Client: What chemical problem does this site pose for a binder?

Consultant: The target, an AT-hook motif nuclear-localized protein from the grasses (Poaceae), presents exposed aromatic and aliphatic side chains among charges of both signs. A binder has to cover the greasy parts while leaving nearby polar groups with partners or water. The structures and binding outcomes here are all computer predictions, not measurements.

Client: The target sequence is: MKREGVRTRSQTKKQKASTSSQGNSLPDNPFEEEFGSLSDSGQGVWTELSKEVASNLAGTVVSIASFDDGNNKLFFACTGIITVNTPKTTSFLTSLSLVRSIDDNSKIFHDMRIEVRLPDNKIESGWLQFYDLKHNVAVINIIRYHSLQVACLDHQQQIESQSKVVAVGRCFNSGKLMATAGMLTDNPRGAYREELAISTCEITMTGVGGPLVDFNGNFVGMNFYDEKETPFLPRNTILELLSQFSKIIPWWYVLHTYL

The starting minibinder, our first incumbent, is: MKFKEPPRNFELDISREELEELIEEIRKKSDKYKARENKDGVLEVSFSGDDYFIRLVYDEEDETLFISLATSDEEVVLEFEEILRKFLR

The predicted pose of the binder on its target:
Amino acid sequence: MKREGVRTRSQTKKQKASTSSQGNSLPDNPFEEEFGSLSDSGQGVWTELSKEVASNLAGTVVSIASFDDGNNKLFFACTGIITVNTPKTTSFLTSLSLVRSIDDNSKIFHDMRIEVRLPDNKIESGWLQFYDLKHNVAVINIIRYHSLQVACLDHQQQIESQSKVVAVGRCFNSGKLMATAGMLTDNPRGAYREELAISTCEITMTGVGGPLVDFNGNFVGMNFYDEKETPFLPRNTILELLSQFSKIIPWWYVLHTYL
Amino acid sequence: MKFKEPPRNFELDISREELEELIEEIRKKSDKYKARENKDGVLEVSFSGDDYFIRLVYDEEDETLFISLATSDEEVVLEFEEILRKFLR
């Protein structure tokens, strides 16, 4: 999510709505806007990815939506990445925009209903487990779901500047998986701060929280959205954040350890 | 409802009978109560009041309860801690 210039406000939605809502019968679903090519189309970047890479993306990329619990209206929908399976829970990396207050970016909504659309199209209820305001990152948990693949974020491959990359996302209502190609840039000397890097992949809001990978399927980072270019949070920052999250002592141990 | 404070998450092994007792204890202190059963043996219950939100997600198969407490009020935390202690032993 961008803090400068655009998106944390409704301006991004306003510009897209004014452009695409003319003659459109679906009045307010920017979170279903497709990008690139669909995984089942046989077109675009999907013709260049190996079957193994495409299958791994299809099995590890989910969609996540948040709803106002009182009136059941959609608040935000985006993409997520399956990162952890434990005996009791499955965890997803995504954008904190899912629950982040627009009016006060230092606060989050705790009473949103969160739903995860899994790769087999089943919908499970989730909850916010961890987050980081600085990097706009969230971890959502569900009760463990069987037979899910976990994305490999920690690989030995070196990702070079100007490498070809693929941005991947999944729409929440349709469940459609999408991808588009682009390149890494030489930024960070761009307009972005807080350790974001830039790719030329052209995505929509639906791609927020989704993976950026190279053509071998190696994880590069998690995408955010901007009108001109696609910022992403790099792999190493994500790995550091996830490591910090795993060190948080559960609240009930603070309750005086009465186990 | 929105706060700066992160939710306090908690995991508890309890039976369905104990869960129903816990729900009733929390309900006595809550103005708003919502229960949603879903398929595959998962129960979701939420409570809210002036200054807090509590989410319970229960896996009937594993008899595991996941609790999320969001509040900016430390007294709410202490009251909820006392309720939970009845079920930790």

Compared with it, does the F10Y variant have improved binding?

Consultant: No, predicted binding is on a par. Binder Phe10, in the first strand, rests against target Trp251 and Trp252, and tyrosine does the same. The added hydroxyl appears to offer nothing.

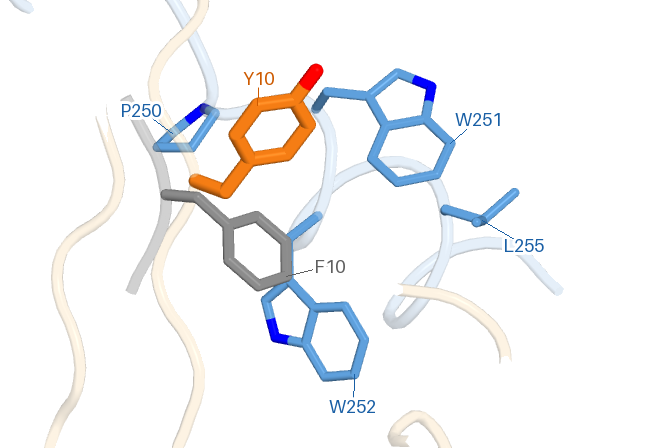
F10Y beside target Trp251 and Trp252, with the old side chain gray, the new one orange and target residues blue. Here and below, any dashes link polar atoms that lie close in one sampled model; the text goes by what most predictions agree on, which may be fewer bonds.

Client: If P6I were adopted, would it be worth keeping?

Consultant: Not especially; computed binding barely changes. Pro6, in the binder's N-terminal loop, touches target Tyr131, whereas isoleucine finds no steady partner. The pose shifts: binder Met1 and Lys2 lose hydrogen bonds while binder Leu88 reaches target Trp252, perhaps compensating.

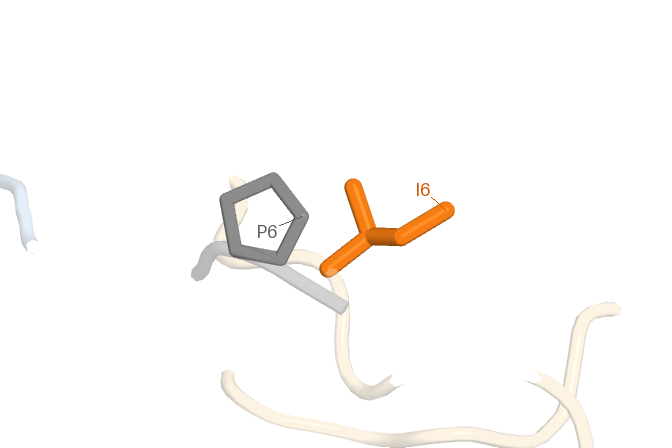
P6I, with the old binder laid onto the new pose and no target residue near enough to draw.

Client: How does the R85L variant bind relative to the incumbent?

Consultant: About equally, in the prediction. Arg85, on the binder's second helix, hydrogen-bonds to the backbone of target Leu255 and leans on Tyr258. Leucine trades these for nonpolar contact with Leu255, apparently an even exchange.

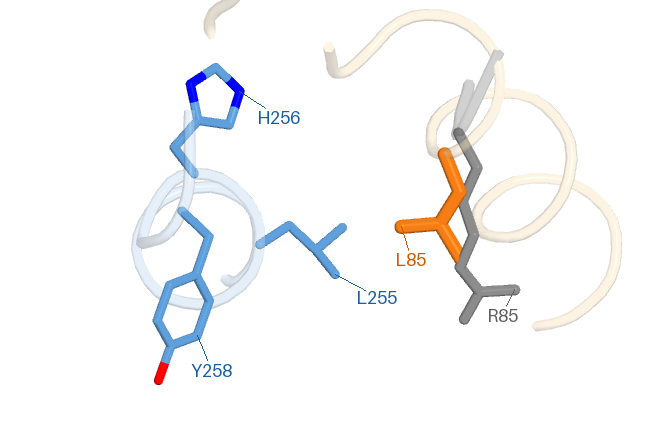
R85L with target Leu255, His256 and Tyr258.

Client: Can the P7I variant out-bind the incumbent?

Consultant: Yes, it is predicted to, and it becomes the incumbent. Pro7, in the binder's first strand, touches target His110 and Tyr131. Isoleucine keeps both and adds Leu128 and Gln129, so its branched hydrocarbon probably covers this patch more fully. The pose also shifts, and the gain comes despite lost hydrogen bonds from binder Met1 and Lys2.

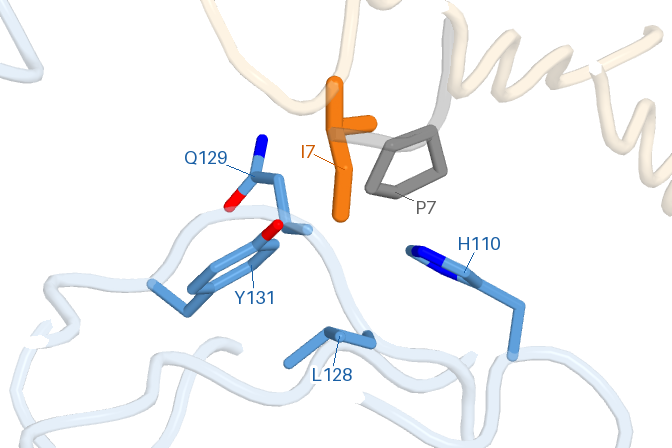
P7I with target His110, Leu128, Gln129 and Tyr131.

Client: Does R85W improve binding over that incumbent?

Consultant: No, modelled binding is level. Binder Arg85 now lies against target Leu259, and tryptophan contacts both Leu255 and Leu259. Extra hydrophobic bulk seems to earn little here.

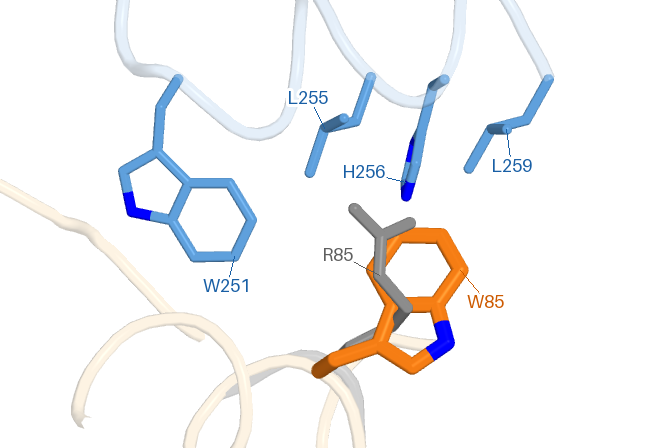
R85W near target Trp251, Leu255, His256 and Leu259.

Client: Would R36Q be worth adopting?

Consultant: Not especially; predicted binding hardly moves. Arg36, in the binder's second strand, sits against target Arg113, positive beside positive. Neutral glutamine removes that pairing but has no steady contact. The pose shifts, and binder Asp59, Glu61 and Asp62 form salt bridges with target Arg144. The contacts don't explain why this brings no gain.

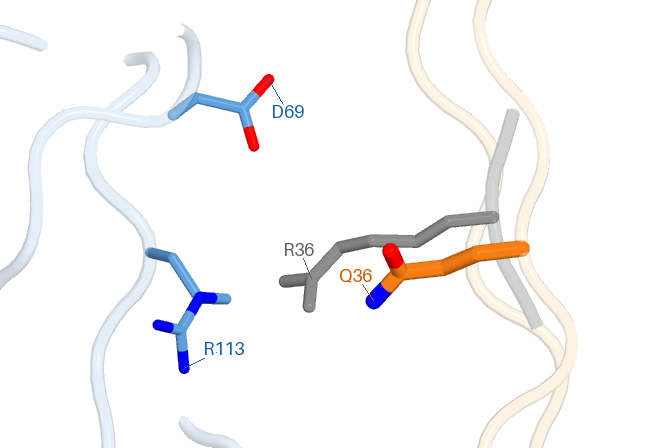
R36Q with target Asp69 and Arg113.

Client: Describe how the variant with E11W and D13K binds.

Consultant: It is expected to bind much as the incumbent does. Glu11 and Asp13, in the binder's first strand, both form salt bridges with target Lys88. Tryptophan instead lies against that lysine, and Lys13 brings a like charge close. Binder Asp62 picks up a bridge to Lys88, which may cushion the loss.

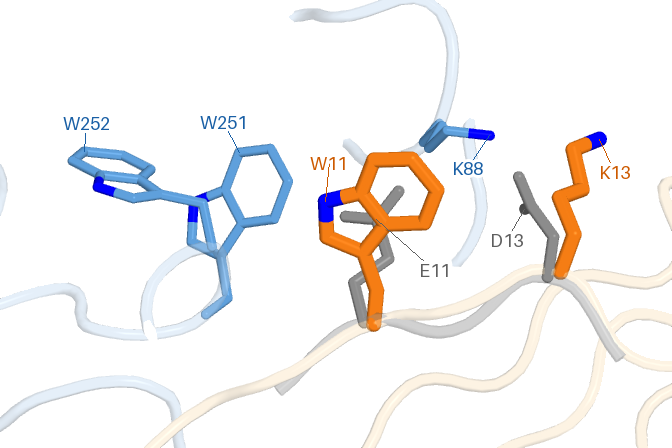
E11W and D13K with target Lys88, Trp251 and Trp252.

Client: Can the E5A variant beat the incumbent?

Consultant: Yes, by prediction it can, so E5A is carried forward with P7I. Glu5, in the binder's N-terminal loop, was touching target Ile248; alanine instead hydrogen-bonds through its backbone to target Tyr131. Binder Met1 regains hydrogen bonds to target His110 and Asp111, and binder Lys2 to target Ser101, though binder Ile7 leaves His110. A small, uncharged side chain plausibly lets the loop settle.

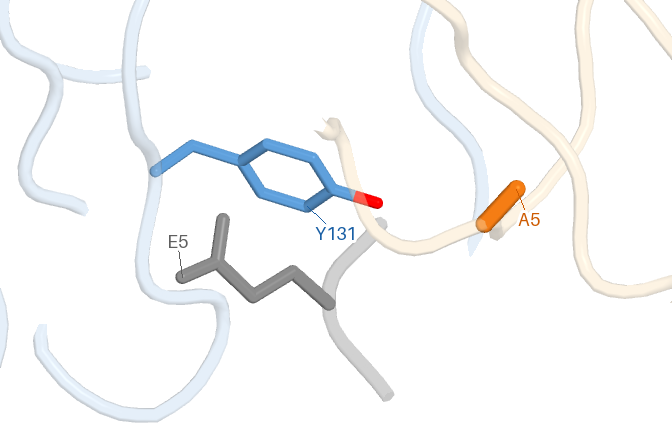
E5A with target Tyr131, the old binder laid onto the new pose.

Client: Do S46K and R85K together improve binding?

Consultant: No, computed binding is comparable. Ser46, in the binder's third strand, has no steady partner, while Lys46 forms a salt bridge with target Asp69. Binder Arg85 only grazes target Leu255 and Leu259, while Lys85 rests on Trp251 and Leu255. An exposed salt bridge often barely repays the water it displaces, which may apply here.

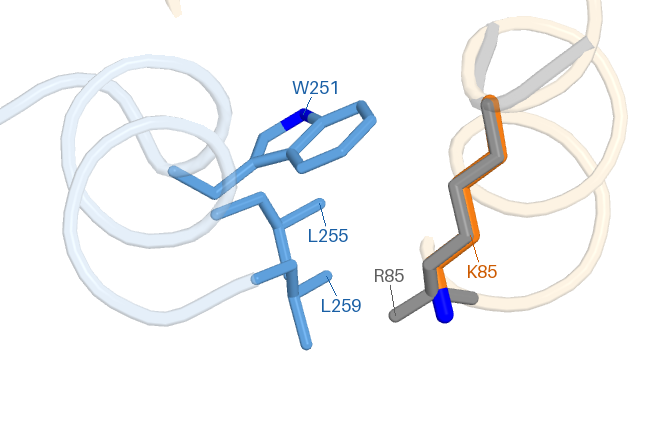
R85K with target Trp251, Leu255 and Leu259.

Client: Would R8I with S68G be worth keeping?

Consultant: Not especially; the prediction is nearly unchanged. Binder position 8, in the first strand, has no steady contact as either arginine or isoleucine. Ser68, in the binder's fifth strand, just brushes target Leu128, and glycine gives that up. There was probably little to lose.

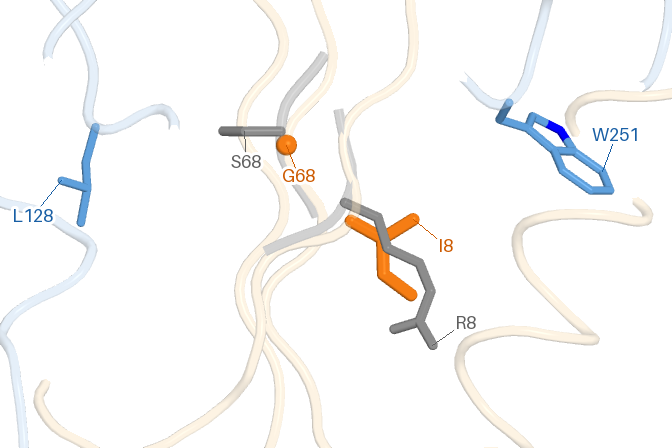
S68G and R8I with target Leu128 and Trp251.

Client: How does the R36K variant compare?

Consultant: Its modelled binding matches the incumbent's. Binder Arg36 here bridges to target Asp69 while pressing against Arg113. Lysine loses the bridge but keeps the like charge near Arg113. With glutamine also tying, this position seems to matter little.

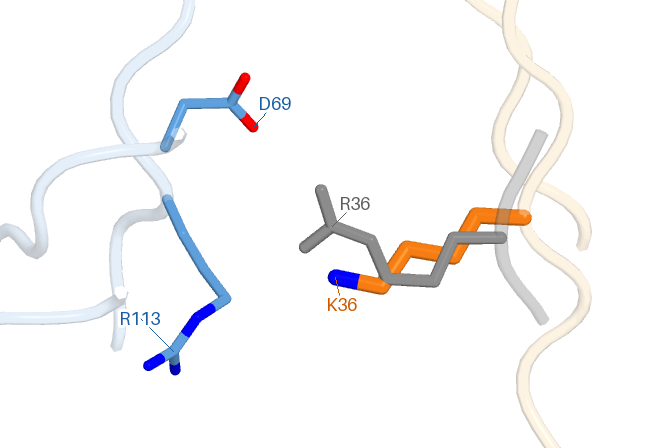
R36K with target Asp69 and Arg113.

Client: Can the variant with D40P and E81L bind more tightly than the incumbent?

Consultant: Yes, it is predicted to, and it takes over as incumbent. Asp40, in a binder loop, sits near the likewise negative target Glu124; proline removes that charge and has no steady contact. Glu81, on the binder's second helix, touches target Trp251, while leucine contacts both Trp251 and Leu255. Less repulsion and a better hydrophobic match are both plausible, but the substitutions came together, so neither can take the credit.

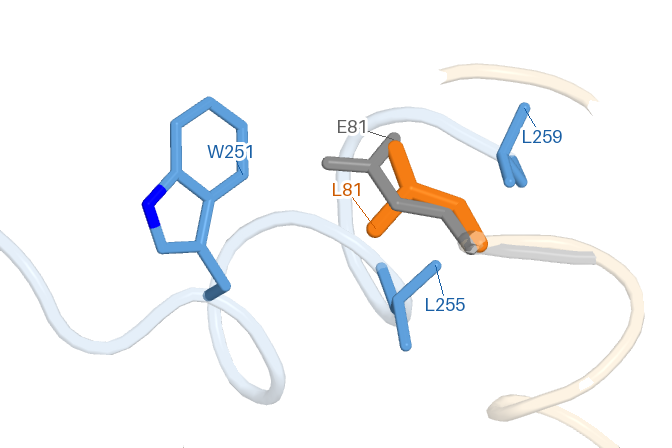
E81L with target Trp251, Leu255 and Leu259.

Client: Does E74D improve on that incumbent?

Consultant: No, predicted binding is similar. At this position in the binder's second helix, neither glutamate nor the shorter aspartate holds a steady contact with the target.

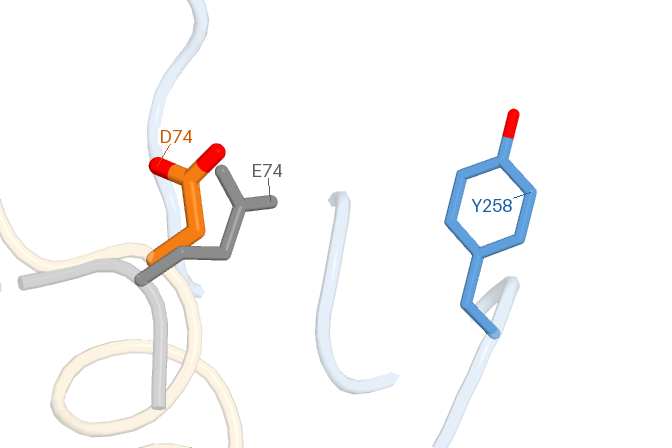
E74D with target Tyr258.

Client: Would V57A be worth adopting?

Consultant: Not especially; computed binding stays about the same. Val57, in the binder's fourth strand, touches target Trp127 and Ile143. Alanine keeps only Trp127, and binder Val42 also loses Ile143. Binder Asn38 gains a hydrogen bond to target Ser125, possibly offsetting this.

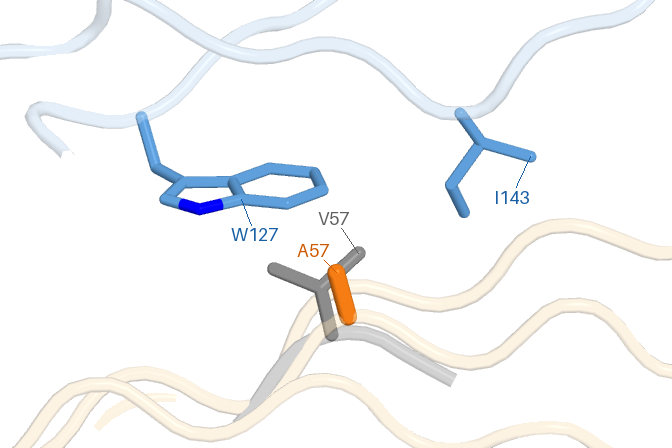
V57A with target Trp127 and Ile143.

Client: Which design is best overall?

Consultant: The one carrying E5A, P7I, D40P and E81L, which is predicted to bind far better than the start, with a confidently modelled interface.

Its sequence is: MKFKAPIRNFELDISREELEELIEEIRKKSDKYKARENKPGVLEVSFSGDDYFIRLVYDEEDETLFISLATSDEEVVLEFLEILRKFLR

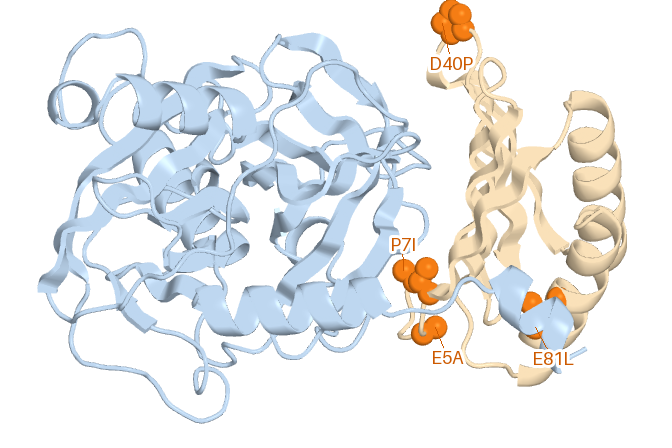
The final complex, target pale blue and binder pale orange, with side chains that differ from the start as orange spheres.

Client: What does this target want from a binder?

Consultant: The predictions favor an N-terminal loop whose backbone hydrogen-bonds to target Ile108, His110 and Tyr131, with a small residue at binder position 5 and a branched hydrophobe at 7 covering target Leu128 and Tyr131. In the final model, binder Phe10, Leu81 and Leu88 cover the target's helical patch of Trp251, Trp252 and Leu255. Binder Phe66 and Val57 meet target Trp127 and Ile143, though alanine suffices at 57.

They lean against acidic residues at binder position 5, and at 40 and 81 taken as a pair. Avoid counting on extra salt bridges around target Lys88, Asp69 or Arg144, or on more bulk at binder position 85: variants with those features leave predicted binding about where it was.